# A helical minibinder against a DUF4440 domain-containing protein

The binder covered a mixed surface on a DUF4440 domain-containing protein from Pseudomonadota, running from one face of a helix across several strands and their neighbouring loops. All structures and binding changes described here were computed, and none was measured.

Target sequence: MEFKINNMLKTIGLVALLFLTTGCVQKDMDLADKTEIEIESEVNQAFKGLIEAVKSLNVELYLSFLDKEKFTSLNEDGSVFHNFSDFENMFRQQIHFLEKYESLLFENVKITVINRSTAVLVNEYIAEVVLKSGETVSASGAGTQVWSKESGSWKLVNISGSMKTKN

Starting binder, 80 residues: MTEEEKRKTREFFKFQFSQLAFRARNAQTLEQYKTTRKNMKVLAKLIEDNGFENDDEIKETYKELKEDVEELKEVVKALE

Structure prediction before any mutation:
């Protein structure tokens, strides 16, 4: 079966939810665990910012979270964007057609800290999008993100998307 | 519309066709198939609204997608 390249709106630029603070428990004294908790929190905040940017259709804010020198992405059909410029061009086209997100939900988000400057985020997403034409598009799937702080702030260096099979 | 803008828009439509074809061929539930069919109709409307219904590349690509999806119709009905 020959493979044809395409990209659904929702397989790129996936995003998640954050929740309110709940402080109450004394911290353990392991400095290594504390450092990972802090890094996870920083990446989670960056991820939340990415979500708010795409939900508000703020293209420039969304793109500001991406590492313009290192960014790559894998689409669910096996096609790739080898650089930021190719991704940016497609992303701008996709956003151009959108009126709003009716809903955008990320579930089962897990952030794995690799080191002080690198983390991997996995997620599952469900989206309902309203186009400027008035049509509604529905999509769900899963995604992986690689975040890096090597440039001085947390930047997304990779997004990969996948279609979910049945449970 | 400039030639560069046309090129980018054509790339966007072709890109969406590939994703829909992938989703159709890999649908494992009737719901997944129906969602792909709905999204295909939405994409067709976007093509018309933006004046690409007579673009040679777009017409050929959409025809291939439509044929692929129609061939799966009876197989997917059995998932019900």
């Amino acid at each position: 079966m020959e493979f044809k390249i395409n990209n659904m709106l929702k397989t790129i630029g996936l995003v998640a939810l954050l929740f309110l603070t709940t402080g109450c428990v004394q911290k353990d004294m392991d400095l290594a665990d504390k450092t990972e908790i802090e890094i996870e929190s920083e990446v989670n905040q960056a991820f939340k910012g990415l979500i708010e940017a795409v939900k508000s259709l703020n293209v420039e804010l969304y793109l500001s979270f991406l590492d313009k020198e290192k960014f790559t992405s894998l689409n669910e059909d096996g096609s790739v964007f080898h650089n930021f410029s190719d991704f940016e061009n497609m992303f701008r086209q996709q956003i151009h057609f959108l009126e709003k997100y009716e809903s955008l939900l990320f579930e089962n988000v897990k952030i794995t800290v690799i080191n002080r400057s690198t983390a991997v985020l996995v997620n599952e997403y469900i989206a309902e999008v309203v186009l400027k034409s008035g049509e509604t598009v529905s999509a769900s799937g899963a995604g992986t993100q690689v975040w890096s702080k090597e440039s001085g702030s947390w930047k997304l260096v990779n997004i990969s998307g996948s279609m979910k099979t049945k449970n | 519309m400039t030639e560069e803008e046309k090129r980018k828009t054509r790339e966007f439509f072709k890109f969406q066709f590939s994703q829909l074809a992938f989703r159709a061929r890999n649908a494992q539930t009737l719901e997944q198939y129906k969602t792909t069919r709905k999204n295909m109709k939405v994409l067709a409307k976007l093509i018309e609204d933006n004046g690409f219904e007579n673009d040679d590349e777009i017409k050929e690509t959409y025809k291939e997608l439509k044929e692929d999806v129609e061939e799966l119709k009876e197989v997917v009905k059995a998932l019900e």

Each step made one substitution in the parent, the best design up to that point, and was compared with it.

Step 1. F12L was predicted to be neutral. In the binder's first helix, F12 lay against M90, Q93, Q94 and F97 of the target helix, and leucine reached the same residues. An aromatic ring therefore seemed dispensable here. The parent was kept.

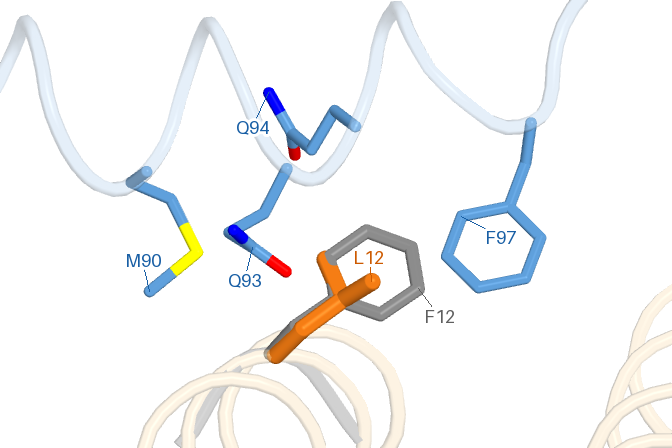
F12L beside target M90, Q93, Q94 and F97, with the old side chain gray, the new one orange and target residues blue. Here and below, any dashes link polar atoms that lie close in one sampled model; some don't hold up in repeat predictions, and the text doesn't count them.

Step 2. E11R, one position earlier, was predicted to be harmless. Glutamate had only grazed target M90, whereas the longer arginine rested against it. Binder F13 lost touch with target F97, and the charge reversal brought no net gain, so it was not adopted.

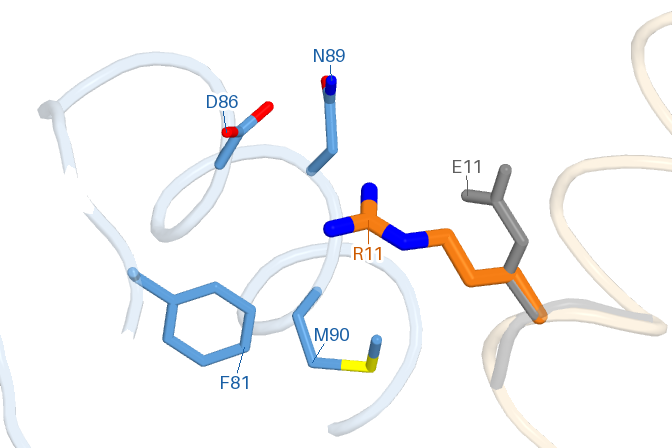
E11R with target F81, D86, N89 and M90.

Step 3. E11L also ranked level with the parent, which stayed. Like glutamate, leucine only brushed target M90. With acidic, basic and hydrophobic side chains faring alike, position 11 appeared to be peripheral.

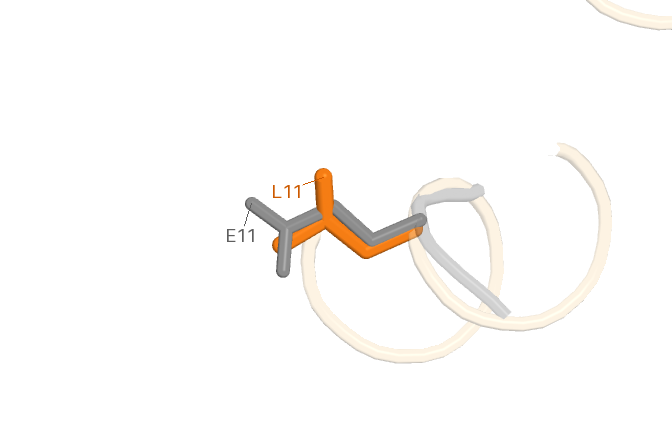
E11L, with no target residue near enough to be drawn.

Step 4. K45R, in the binder's second helix, was predicted to be neutral. Lysine had lain alongside target E135, and arginine added a salt bridge to it. However, the binder shifted and its K38 lost a hydrogen bond to the backbone of target T136, which may have cancelled the gain. Lysine was retained.

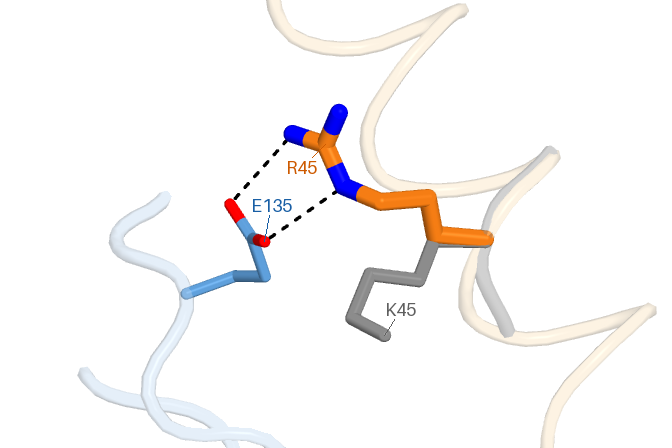
K45R next to target E135.

Step 5. R23H ranked worse and was dropped. From the first helix, R23 had formed a salt bridge with target E76, hydrogen-bonded to the backbone of S140 and leaned on M163. Histidine kept the M163 contact and a hydrogen bond to E76, but being shorter and mostly uncharged, it probably could not replace the salt bridge or reach S140.

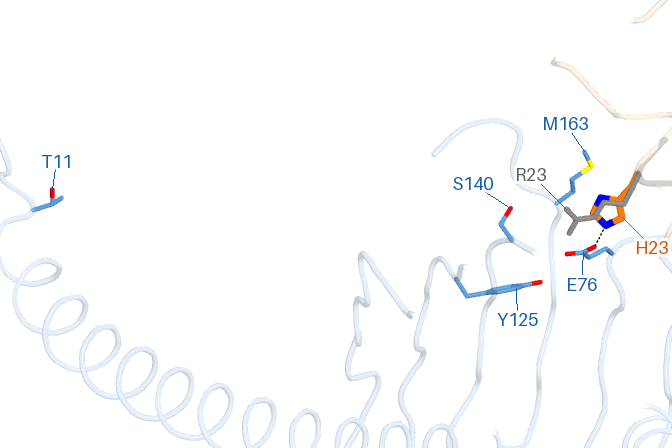
R23H among target T11, E76, Y125, S140 and M163.

Step 6. A27I was predicted to be harmful and was discarded. Alanine, in the loop between the binder's first two helices, had lightly touched target M163. Isoleucine found no lasting contact and the binder moved, suggesting that the loop accommodated a bulky, branched side chain poorly.

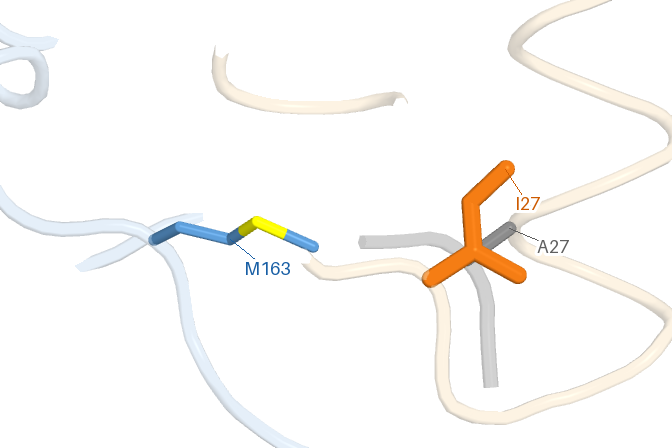
A27I near target M163.

Step 7. F12M was predicted to be harmless, and the parent stood. Although the binder settled slightly differently, the flexible methionine still covered target M90, Q93, Q94 and F97. This again suggested that hydrophobic coverage mattered more than the ring itself.

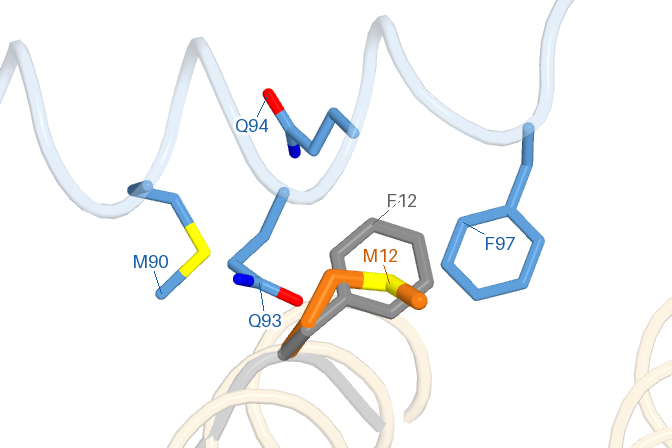
F12M against target M90, Q93, Q94 and F97.

Step 8. F12I ranked far worse and was rejected. Isoleucine held on to target Q93 and F97 but lost M90 and Q94, and new contacts from binder F15 and Q16 to Q94 did not compensate. Unlike phenylalanine, leucine and methionine, isoleucine branches at the beta carbon, which probably left it the wrong shape to span this patch.

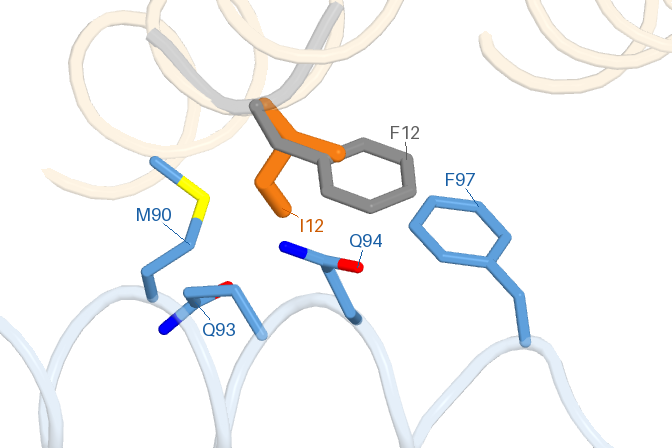
F12I with target M90, Q93, Q94 and F97.

Step 9. L46F was predicted to be strongly deleterious, so leucine stayed. In the second helix, L46 had touched target F97, and phenylalanine extended to L131 and S133 as well. Binder F13 lost its contact with F97, but that had also happened in neutral steps. The contacts did not explain the penalty, though crowding by the ring was possible.

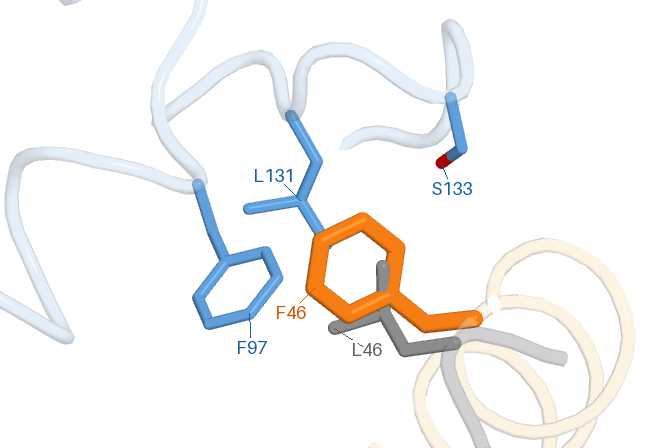
L46F beside target F97, L131 and S133.

Step 10. R23Y ranked far below the parent and was set aside. Tyrosine lay against target E76 and M163 and hydrogen-bonded to E76, but the salt bridge and the bond to the S140 backbone were gone. As with histidine, a polar ring seemed a poor stand-in for arginine's charged tip.

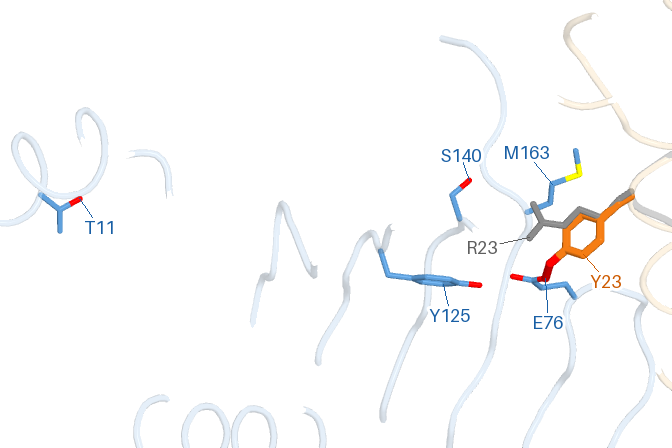
R23Y among target T11, E76, Y125, S140 and M163.

Step 11. K38M was predicted to be harmful and was not kept. This second-helix lysine had donated a hydrogen bond to the backbone of target T136, in a strand. Methionine is similar in length but has no amino group, and it made no persistent contact, which pointed to the need for a donor here.

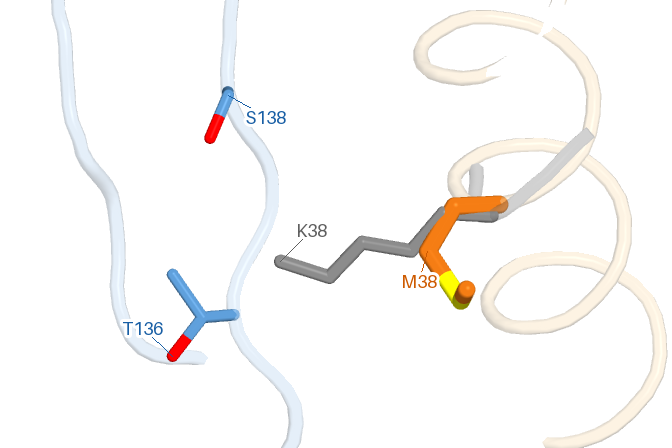
K38M near target T136 and S138.

Step 12. Q19H was predicted to be neutral, leaving the parent unchanged. Glutamine, in the first helix, had touched and hydrogen-bonded to D77 in a target loop, while histidine rested against neighbouring E76 instead. That particular hydrogen bond appeared to be replaceable.

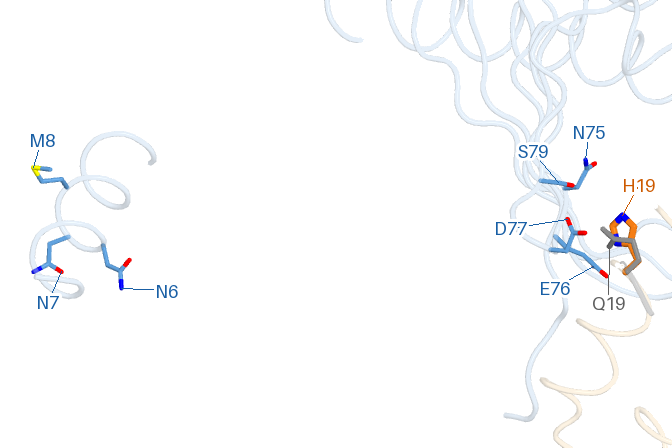
Q19H with target N6, N7, M8, N75, E76, D77 and S79.

Step 13. F22L ranked far worse, and phenylalanine was retained. Both side chains reached target E76, D77 and M163 from the first helix, but with leucine the binder changed position. The broad, flat ring may have been needed to fill the space between these target loops, so a swap tolerated at binder position 12 did not transfer here.

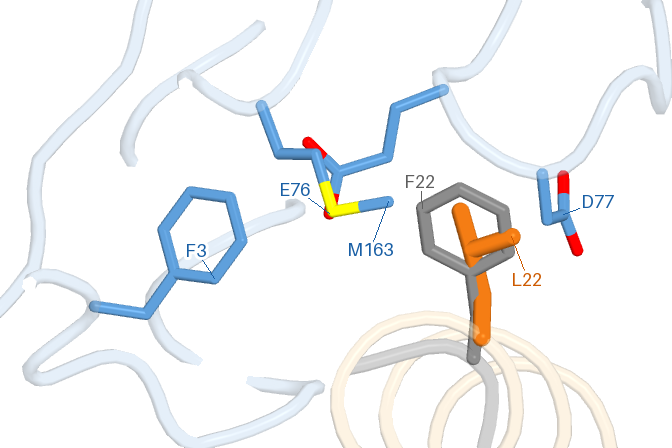
F22L beside target F3, E76, D77 and M163.

Step 14. R23P was predicted to be deleterious and was dropped. Proline touched target E76 and M163 but lost arginine's polar bonds, and it tends to distort a helix. Nearby, binder F22 let go of M163, and binder Q32 replaced Q28 against target T165. Every replacement of R23 had lost the E76 salt bridge and the S140 hydrogen bond, the likeliest shared cause of their poorer ranking.

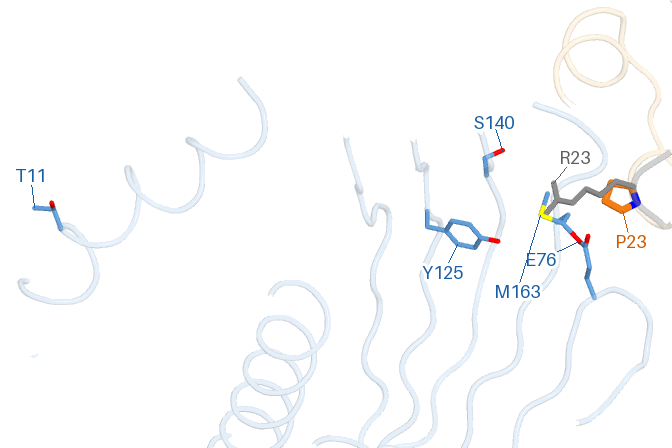
R23P among target T11, E76, Y125, S140 and M163.

Step 15. K14L was predicted to be beneficial, and this design became the parent. Neither lysine nor leucine at this first-helix position kept up any contact with the target. Binder Q32 gained a contact with target M163, and binder V42 with V137, but both had also appeared in the neutral step 1. The benefit was probably indirect, perhaps from leucine steadying the binder's own helices.

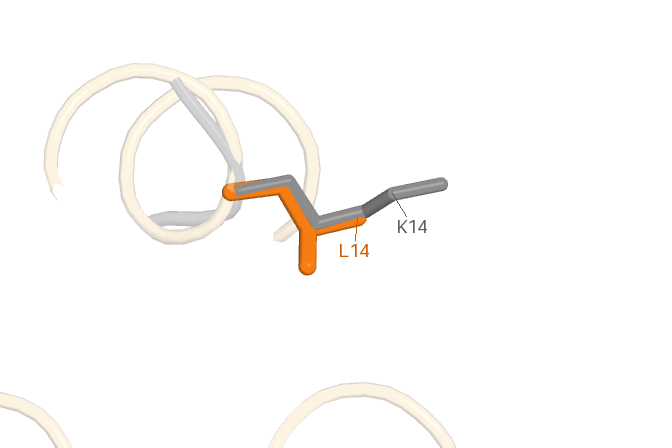
K14L, with no target residue close enough to be shown.

Step 16. V42A, made on the K14L parent, was predicted to be helpful and was carried forward. Valine in the second helix had touched target E135 and V137, whereas alanine touched only E135. Binder N39 now met V137, K38 hydrogen-bonded to target S138, and T9 reached target F97, although Q32 left M163. The smaller, helix-favouring residue may have let the helix sit more snugly along the strand.

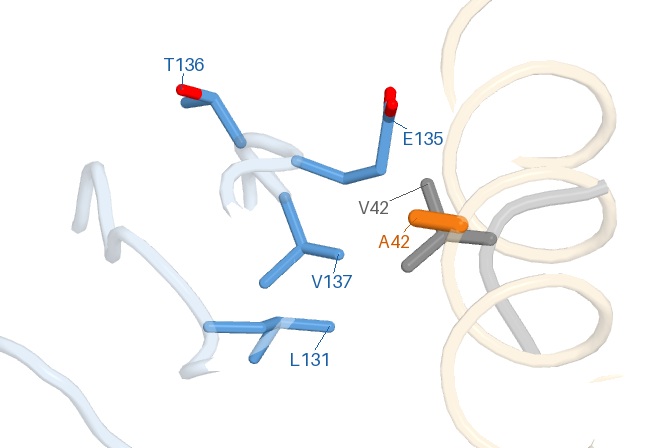
V42A with target L131, E135, T136 and V137.

Step 17. Q28W ranked about the same as the parent carrying K14L and V42A, and was not adopted. In the binder's loop, glutamine had rested on target T165, and tryptophan hydrogen-bonded to its backbone instead. Binder L46 also lost a contact with target L131. The added bulk offered no predicted advantage at this edge of the site.

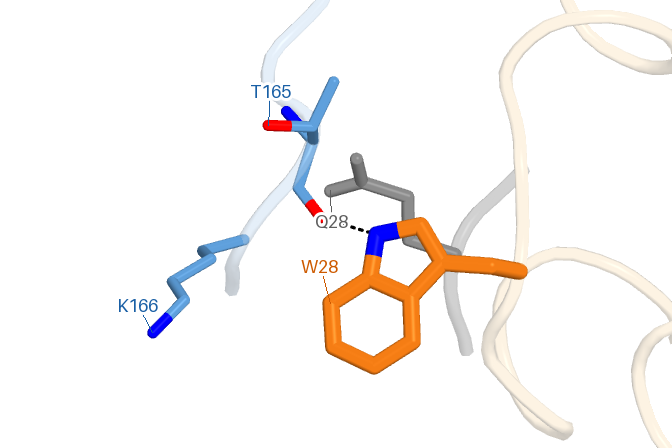
Q28W near target T165 and K166, with the old binder laid onto the new pose.

The best design overall came from step 16 and carried K14L and V42A. It ranked far better than the starting binder, and its interface was predicted with confidence.

Final binder: MTEEEKRKTREFFLFQFSQLAFRARNAQTLEQYKTTRKNMKALAKLIEDNGFENDDEIKETYKELKEDVEELKEVVKALE

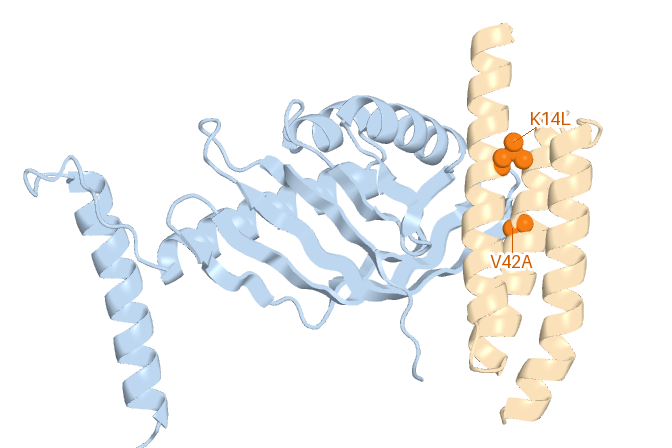
The final complex, with the target pale blue, the binder pale orange and the side chains that differ from the start as orange spheres.

Against the target helix, the predictions favoured a hydrophobic residue at binder position 12 able to span M90, Q93, Q94 and F97. Phenylalanine, leucine and methionine all served, while isoleucine did not. Binder F13 and F15 flanked this contact but were never varied. At binder position 46, beside target F97, leucine was strongly preferred to phenylalanine.

Around target E76, D77, S140 and M163, the predictions favoured phenylalanine at binder position 22 and arginine at 23, with its salt bridge and backbone hydrogen bond. Leucine at 22, histidine, tyrosine or proline at 23, and isoleucine at 27 were the choices to avoid.

Along the target strand from E135 to S138, the predictions favoured a hydrogen-bond donor such as lysine at binder position 38 and a small side chain at 42. Away from the interface, leucine was preferred to lysine at 14, while binder positions 11, 19, 28 and 45 tolerated the substitutions tried. Overall, a close fit and well-placed polar bonds appeared to matter more for predicted binding than added bulk.